# Nanobody replacements at the surface of a Bacteroides CRISPR-associated protein

The target is a CRISPR-associated protein from Bacteroides salyersiae, or possibly one domain of it. The site covers a helical stretch and the loops and strands beside it. The binder is a 124-residue nanobody. All structures and outcomes here come from a prediction model, and none has been tested experimentally.

Target sequence: MFINLSNHPSARWEKEQILAAMDFGEIVDIQFPSIPPEFDTQEVYNIADTYYHKCINLLPVSSSLHAIHIAGEPVFCFHIITKLLCAGYNVITSTTERMVKETADGQKISVFNFIKFRKYEL

Starting nanobody: QVQLQESGGGLVQAGGSLRLSCAASGRDANLNVSGWFRQAPGKEREFVAAVNSNSGSTYYADSVKGRFTISRDNAKNTVFLQMNSLKPEDTAVYYCAGREAASGNPFYDGKTYWGKGTQVTVSS

Backbone model:
Amino acid sequence: MFINLSNHPSARWEKEQILAAMDFGEIVDIQFPSIPPEFDTQEVYNIADTYYHKCINLLPVSSSLHAIHIAGEPVFCFHIITKLLCAGYNVITSTTERMVKETADGQKISVFNFIKFRKYEL
Amino acid sequence: QVQLQESGGGLVQAGGSLRLSCAASGRDANLNVSGWFRQAPGKEREFVAAVNSNSGSTYYADSVKGRFTISRDNAKNTVFLQMNSLKPEDTAVYYCAGREAASGNPFYDGKTYWGKGTQVTVSS
């Protein structure tokens, strides 16, 4: 199982990222929560704890065959990633390469190509 | 090296069906994930469907859910795409893709292989 906890649902991923995620089997999207900018650390940690339990309920057994992909607000991510790693889960992020392309009307746009998943470790 | 060869493309009327096949050959043609992509003229190549060869888990683009079915024959290293209820917007070159089995690192530098493509044309 591949859990995607981010604001980028797997339906919008580029071609090779979907195939790479499928190495872990079924892809399950969890929408990243809204983190109010006025919240302090403990309030953010409380939200992250809710999502920690969402992840372990979907994936009650930790294994190298499963992955939890997390991207979003840094304080939320720090808390949930640390807890998941301590519980023995594999936690990953995506790496990309920025490429500049020119459109037919001469505008320059940035295209981000997926390169690989990168593992978090304590 | 793995080589991928698509077949089964052609011309079909709207509402019709086609079945695409992709045979994998070469040394160690053991693909962990197989999939289909398509590219219409003037558009970017887009994801259609994928299957994990071990778990049998499937994943479909929203535009083809309920109409297309991906399957795999592991003994023959062949992946299929059954396309039903075809629409003119399904007209594209269809590419087979495969991802080699994990070797050493589960987080991981697996290689993706691409076929040459097969044309599917759906007339109104």

Numbering runs sequentially along each chain, without an antibody scheme. Every replacement is in the nanobody, and each variant is built on and compared with the best design so far, called the parent.

## Asn32Asp and Val51Ser

Asn32 in CDR1 hydrogen-bonds to target Asp23, while Val51 in CDR2 grazes target Met22. Predicted affinity decreases sharply. Asp32 has no lasting target contact, and Ser51 remains marginal. A carboxylate facing Asp23 probably repels it, though serine could also disturb the nanobody's core.

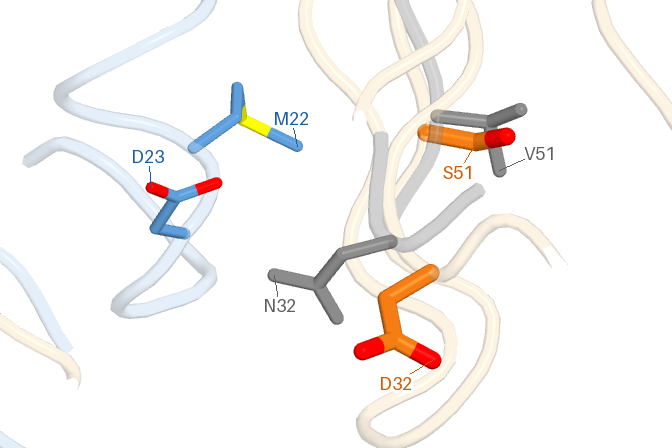
Asn32Asp and Val51Ser near target Met22 and Asp23, with old side chains gray, new ones orange and target residues blue. Only one of the repeated predictions is pictured each time, with dashes for its possible hydrogen bonds; the text counts only contacts that most of the models share.

## Val33Thr and Phe107Gly

Val33 in CDR1 rests on target Leu19, Met22 and Asp23. Phe107 in CDR3 covers a patch formed by target Phe24, Asn90, Ile92 and Lys119. Predicted binding is stronger, and this variant becomes the parent.

Thr33 keeps the packing on Leu19 and Met22 and adds hydrogen bonds to the Asp23 side chain and the backbone of Met22 and Asp23. Gly107 makes little contact, but the neighboring Tyr108 now packs on Phe24 and Ile92 and hydrogen-bonds to Asn90. Either the new hydroxyl or this exchange of rings could explain the gain.

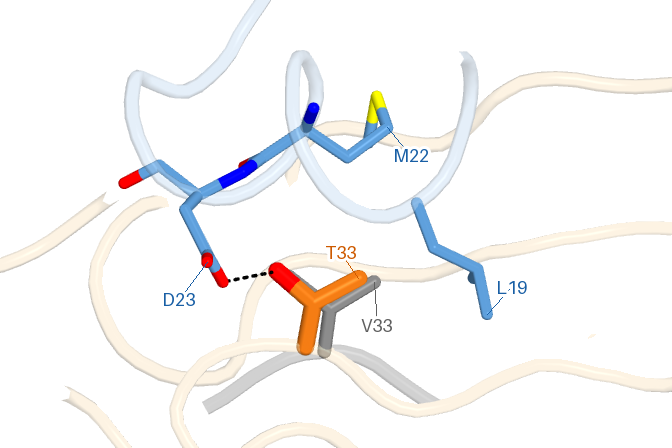
Val33Thr beside target Leu19, Met22 and Asp23.

## Tyr59Pro and Tyr108Ile

Tyr59 in CDR2 lies against target Ser10, Ile18, Met22 and Ile27, hydrogen-bonding to Ser10 and the Ala11 backbone. Tyr108 covers target Phe24, Ile92, Phe117 and Lys119 and bonds to Asn90. The pair is inferior by the score. Pro59 retains only Met22, and Ile108 only Phe117 and Lys119. Lost reach and hydrogen bonding at either position may be responsible.

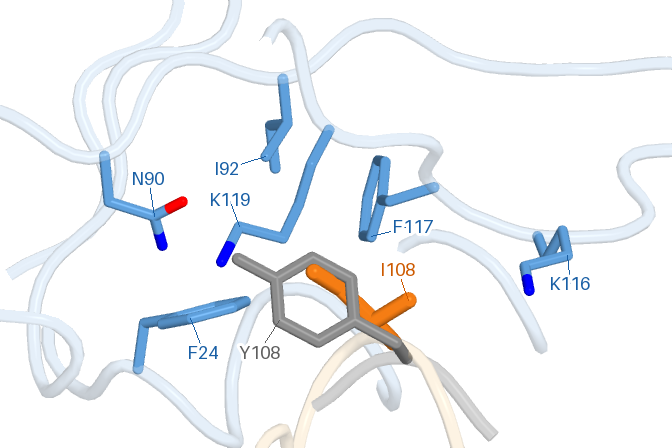
Tyr108Ile with target Phe24, Asn90, Ile92, Lys116, Phe117 and Lys119.

## Gly35Asp and Arg99Lys

Gly35 in CDR1 sits at the edge of target Leu19. Arg99 in CDR3 packs on target Leu19 and Ala20 and forms a salt bridge with Asp23. The replacements are predicted to destabilize the complex severely, and the model cannot place the nanobody reliably. Lysine keeps the charge but lacks arginine's flat hydrogen-bonding group, while Asp35 may force a charge against a nonpolar residue.

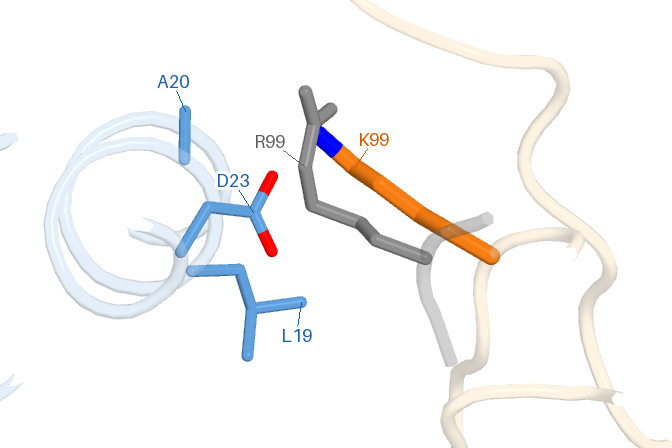
Arg99Lys, laid onto the parent's pose, with target Leu19, Ala20 and Asp23.

## Val51Ile and Arg99Gly

Val51 only brushes target Met22, whereas Arg99 spans target Leu19, Ala20 and Asp23. Predicted binding is much weaker, with no dependable binding geometry. Glycine can supply neither the salt bridge nor the packing, which seems a likelier cause than the modest enlargement at position 51.

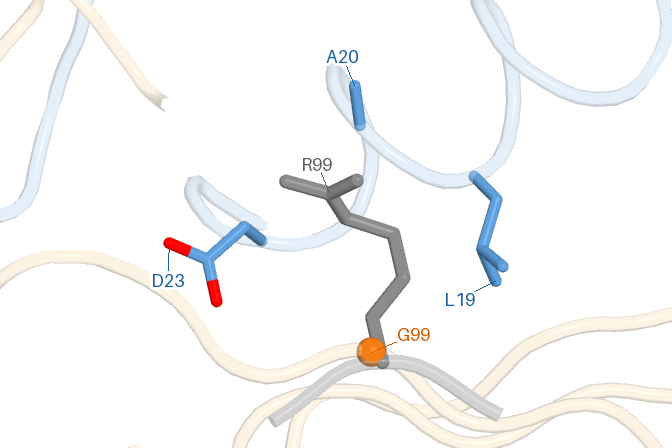
Arg99Gly at target Leu19, Ala20 and Asp23.

## Thr33Val and Ser55Asp

Thr33 hydrogen-bonds to target Met22 and Asp23, and Ser55 in CDR2 skims target Gly25. Predicted affinity is essentially unchanged, so the parent stays. Val33 packs in the same place without the hydrogen bonds, and Asp55 lightly meets Gly25 and Glu26. Either the hydroxyl matters little or Asp55 offsets its loss.

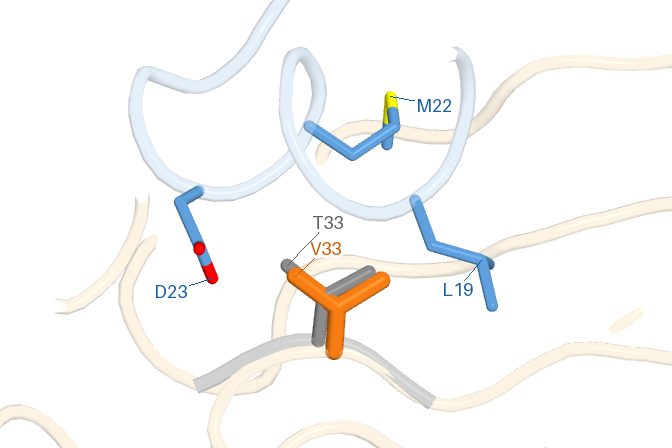
Thr33Val against target Leu19, Met22 and Asp23.

## Ser57Lys and Asp109Tyr

Ser57 in CDR2 contacts target Glu26, and Asp109 in CDR3 forms a salt bridge with target Lys116. This variant is far inferior by the score, and its placement is uncertain. Lysine might seem to suit Glu26, but any benefit is probably outweighed by added bulk or the loss of the Lys116 pairing.

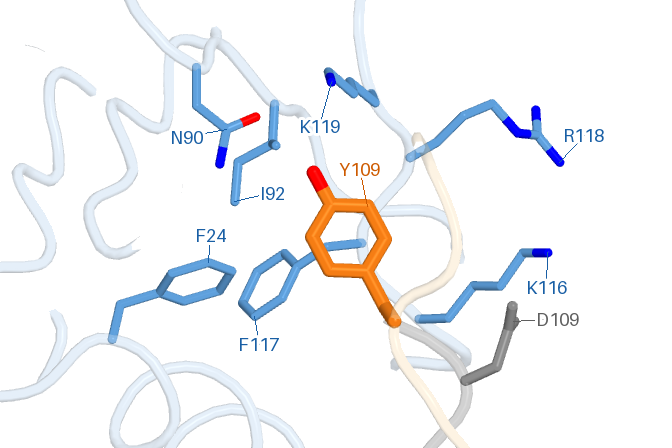
Asp109Tyr near target Lys116, Phe117, Arg118 and Lys119.

## Asp109Trp and Thr112Ala

Asp109 pairs with target Lys116, while Thr112 in CDR3 has just a glancing contact with target Leu19. A large decrease in predicted affinity follows. Neither new residue engages the target steadily, and Tyr59 loses its hold on target Ser10 and Ala11. Removing the salt bridge may let the whole nanobody shift.

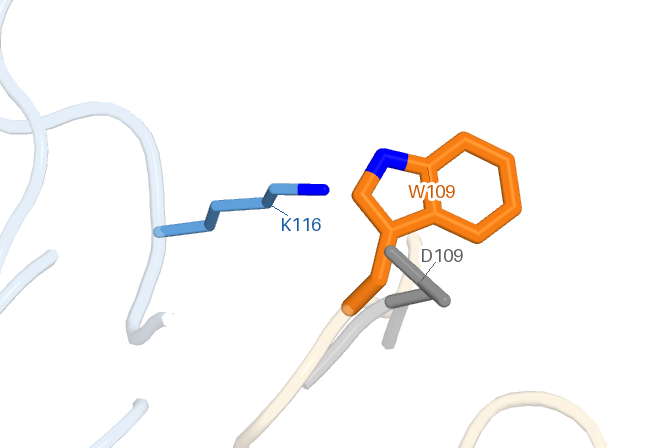
Asp109Trp beside target Lys116.

## Thr58Gln and Tyr59Leu

Thr58 in CDR2 scarcely reaches target Met22. Tyr59 has its broad footprint on target Ser10, Ala11, Ile18, Met22 and Ile27. Predicted binding stays about level, and the parent is kept.

Gln58 remains peripheral and Leu59 packs only on Met22. Meanwhile, binder Ala50 gains contact with Met22 and binder Asn52 bonds to the target Asp23 backbone, which may compensate. Tyr59 appears more replaceable than its contacts suggest.

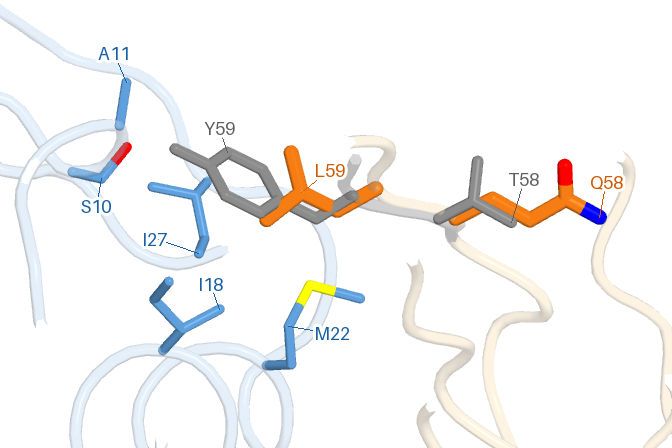
Thr58Gln and Tyr59Leu with target Ser10, Ala11, Ile18, Met22 and Ile27.

## Ser55Asp and Gly107Asn

Ser55 borders target Gly25, and Gly107 lies loosely over target Ala20, Asp23, Phe24 and Phe117. Together the replacements are predicted to stabilize the complex, and both carry forward.

Asp55 only grazes Gly25 and Glu26, and Asn107 only Asp23, but binder Asn52 gains a hydrogen bond to the Asp23 backbone. The direct contacts explain little, so a change in loop shape is a possible cause.

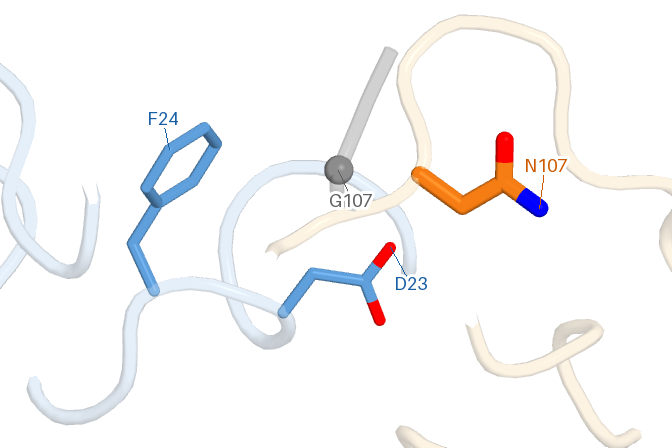
Gly107Asn near target Asp23 and Phe24.

## Asp55Asn and Ala97Val

Asp55 sits on the fringe of target Gly25 and Glu26, and Ala97 in CDR3 just reaches target Leu19. Predicted affinity decreases. Asn55 stays marginal. Val97 packs on Leu19, but Tyr108 loses target Ile92 and Phe117, and framework Trp114 loses target Glu16. The larger side chain may push CDR3 out of position, although Asn55 could contribute.

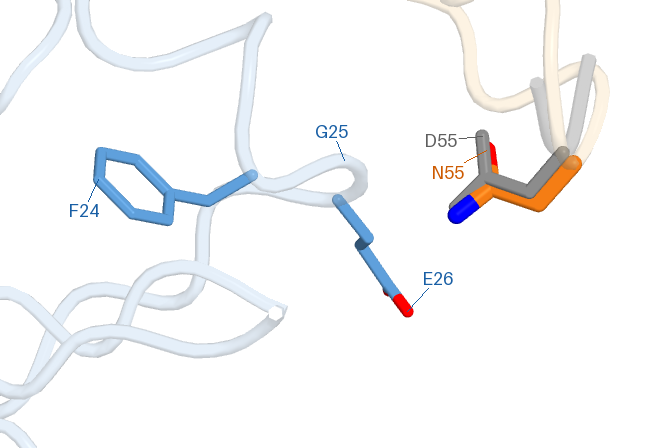
Asp55Asn beside target Phe24, Gly25 and Glu26.

## Asn32Asp and Arg99Pro

Both old residues engage target Asp23, Asn32 through a hydrogen bond and Arg99 through its salt bridge. Arg99 also covers target Leu19 and Ala20. The complex is predicted to be greatly destabilized, and no trustworthy arrangement emerges. Asp23 would lose a positive partner and gain a negative neighbor, and proline may also distort CDR3.

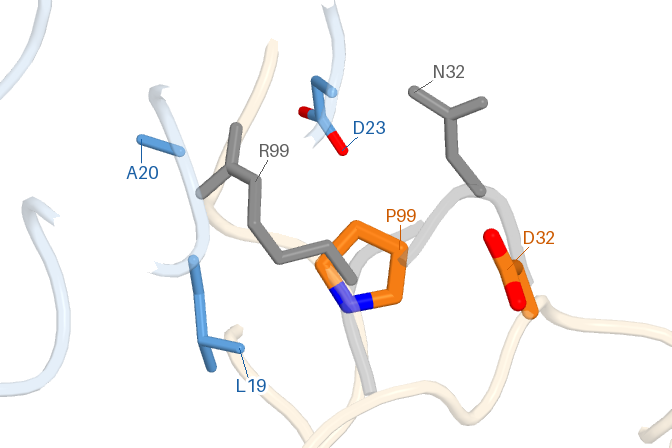
Arg99Pro and Asn32Asp, laid onto the parent's pose, with target Leu19, Ala20 and Asp23.

## Ser34Arg and Gly110Ala

Ser34 in CDR1 lightly touches target Leu19, and Gly110 in CDR3 has no consistent target contact. The variant is superior by the score and becomes the parent.

Neither new side chain holds on to the target. However, Thr33 adds a hydrogen bond to the Leu19 backbone and another from its own backbone to target Asp23. The benefit is probably indirect, perhaps through better-organized loops.

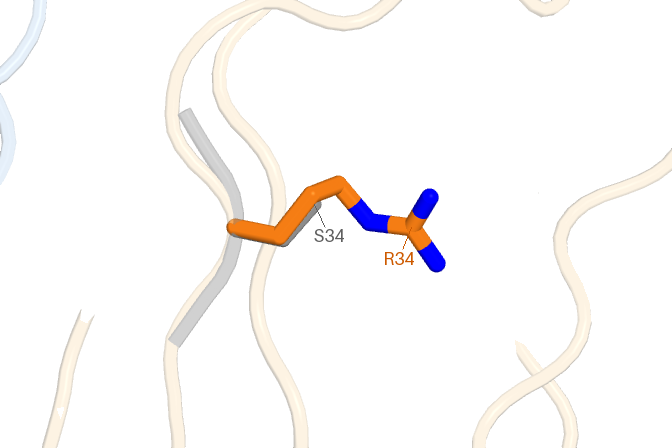
Ser34Arg, with no target residue close enough to be drawn.

## Asn52Val and Asp109Ser

Asn52 in CDR2 hydrogen-bonds to the backbone of target Met22 and Asp23 and packs on Gly25. Asp109 has its salt bridge to target Lys116. Predicted affinity falls steeply. Val52 merely packs on Met22, Ser109 keeps only a hydrogen bond to Lys116, and binder Asn32 and Thr33 each lose a bond to the target backbone. Both replacements give up polar interactions that probably help align the interface.

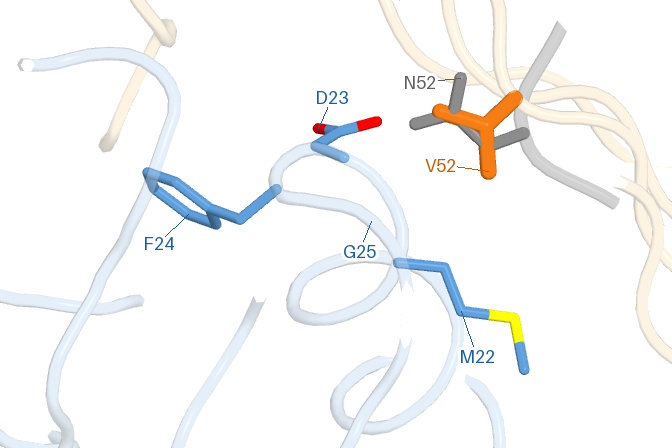
Asn52Val with target Met22, Asp23, Phe24 and Gly25.

## Ser57Asp and Tyr108His

Ser57 lies against target Gly25 and Glu26 and bonds to the Glu26 backbone. Tyr108 fills the target patch around Phe24 and bonds to Asn90. Here predicted binding is far weaker. Asp57 keeps the backbone bond but puts a like charge beside Glu26, and His108 loses steady contact with the target. Repulsion and an uncovered nonpolar patch are both plausible causes.

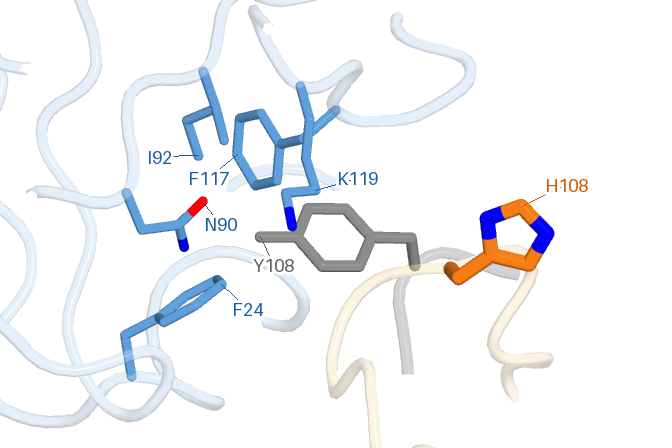
Tyr108His with target Phe24, Asn90, Ile92, Phe117 and Lys119.

## Ala50Pro and Asp55Ser

Ala50 in CDR2 makes faint contact with target Leu19 and Met22, as Asp55 does with target Gly25 and Glu26. By the score, the result is greatly inferior. Pro50 packs on target Ile18, Ser55 stays peripheral, and Ser57 loses its bond to the Glu26 backbone. Earlier parents accommodate Ser55, so proline distorting the base of CDR2 is the likelier explanation.

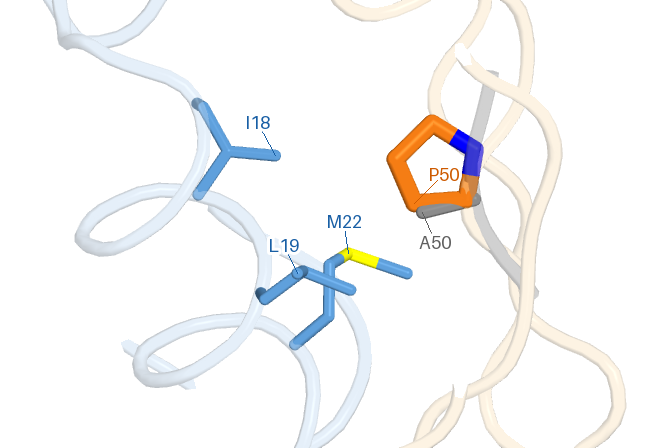
Ala50Pro near target Ile18, Leu19 and Met22.

## The resulting design

The best design is the Ser34Arg and Gly110Ala variant, which also carries Val33Thr, Ser55Asp and Phe107Asn (by way of glycine). Its predicted binding is much stronger than that of the starting nanobody, and its interface is modelled with confidence.

Final sequence: QVQLQESGGGLVQAGGSLRLSCAASGRDANLNTRGWFRQAPGKEREFVAAVNSNDGSTYYADSVKGRFTISRDNAKNTVFLQMNSLKPEDTAVYYCAGREAASGNPNYDAKTYWGKGTQVTVSS

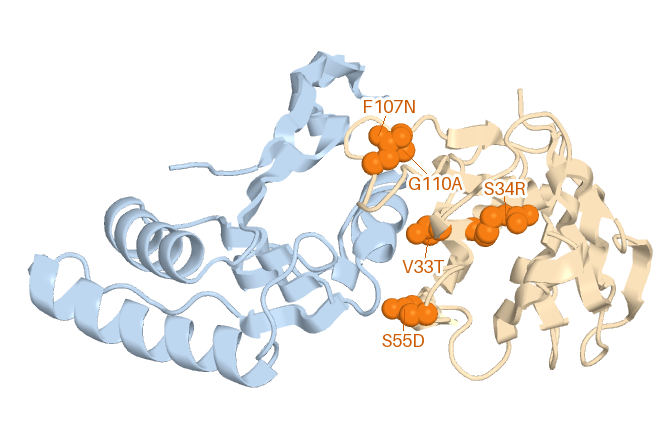
The whole final complex, with the target pale blue, the binder pale orange and side chains that differ from the start as orange spheres.

## What this target wants from a binder

The predictions favor surrounding target Asp23 and the nearby backbone with hydrogen-bond donors: binder Asn32, Thr33, Asn52 and the positively charged Arg99. They also favor an acid at binder position 109 for target Lys116, and tyrosine at 108 to cover target Phe24, Ile92 and Phe117 while bonding to Asn90. Every variant altering Arg99, Asp109 or Tyr108 scores worse, though each includes a second replacement.

Framework Phe37 and Phe47 supply nonpolar packing on target Leu19 and Ile18, but neither is varied. Binder position 59 accepts leucine alongside Gln58, and a small, neutral serine suits position 57. Residues with little target contact, at binder positions 34, 55, 107 and 110, appear to offer indirect gains.

The predictions argue against acids facing target Asp23 or Glu26, a charge at binder position 35, added bulk at 97 and proline at 50, 59 or 99. Since all replacements come in pairs, these individual preferences remain inferences.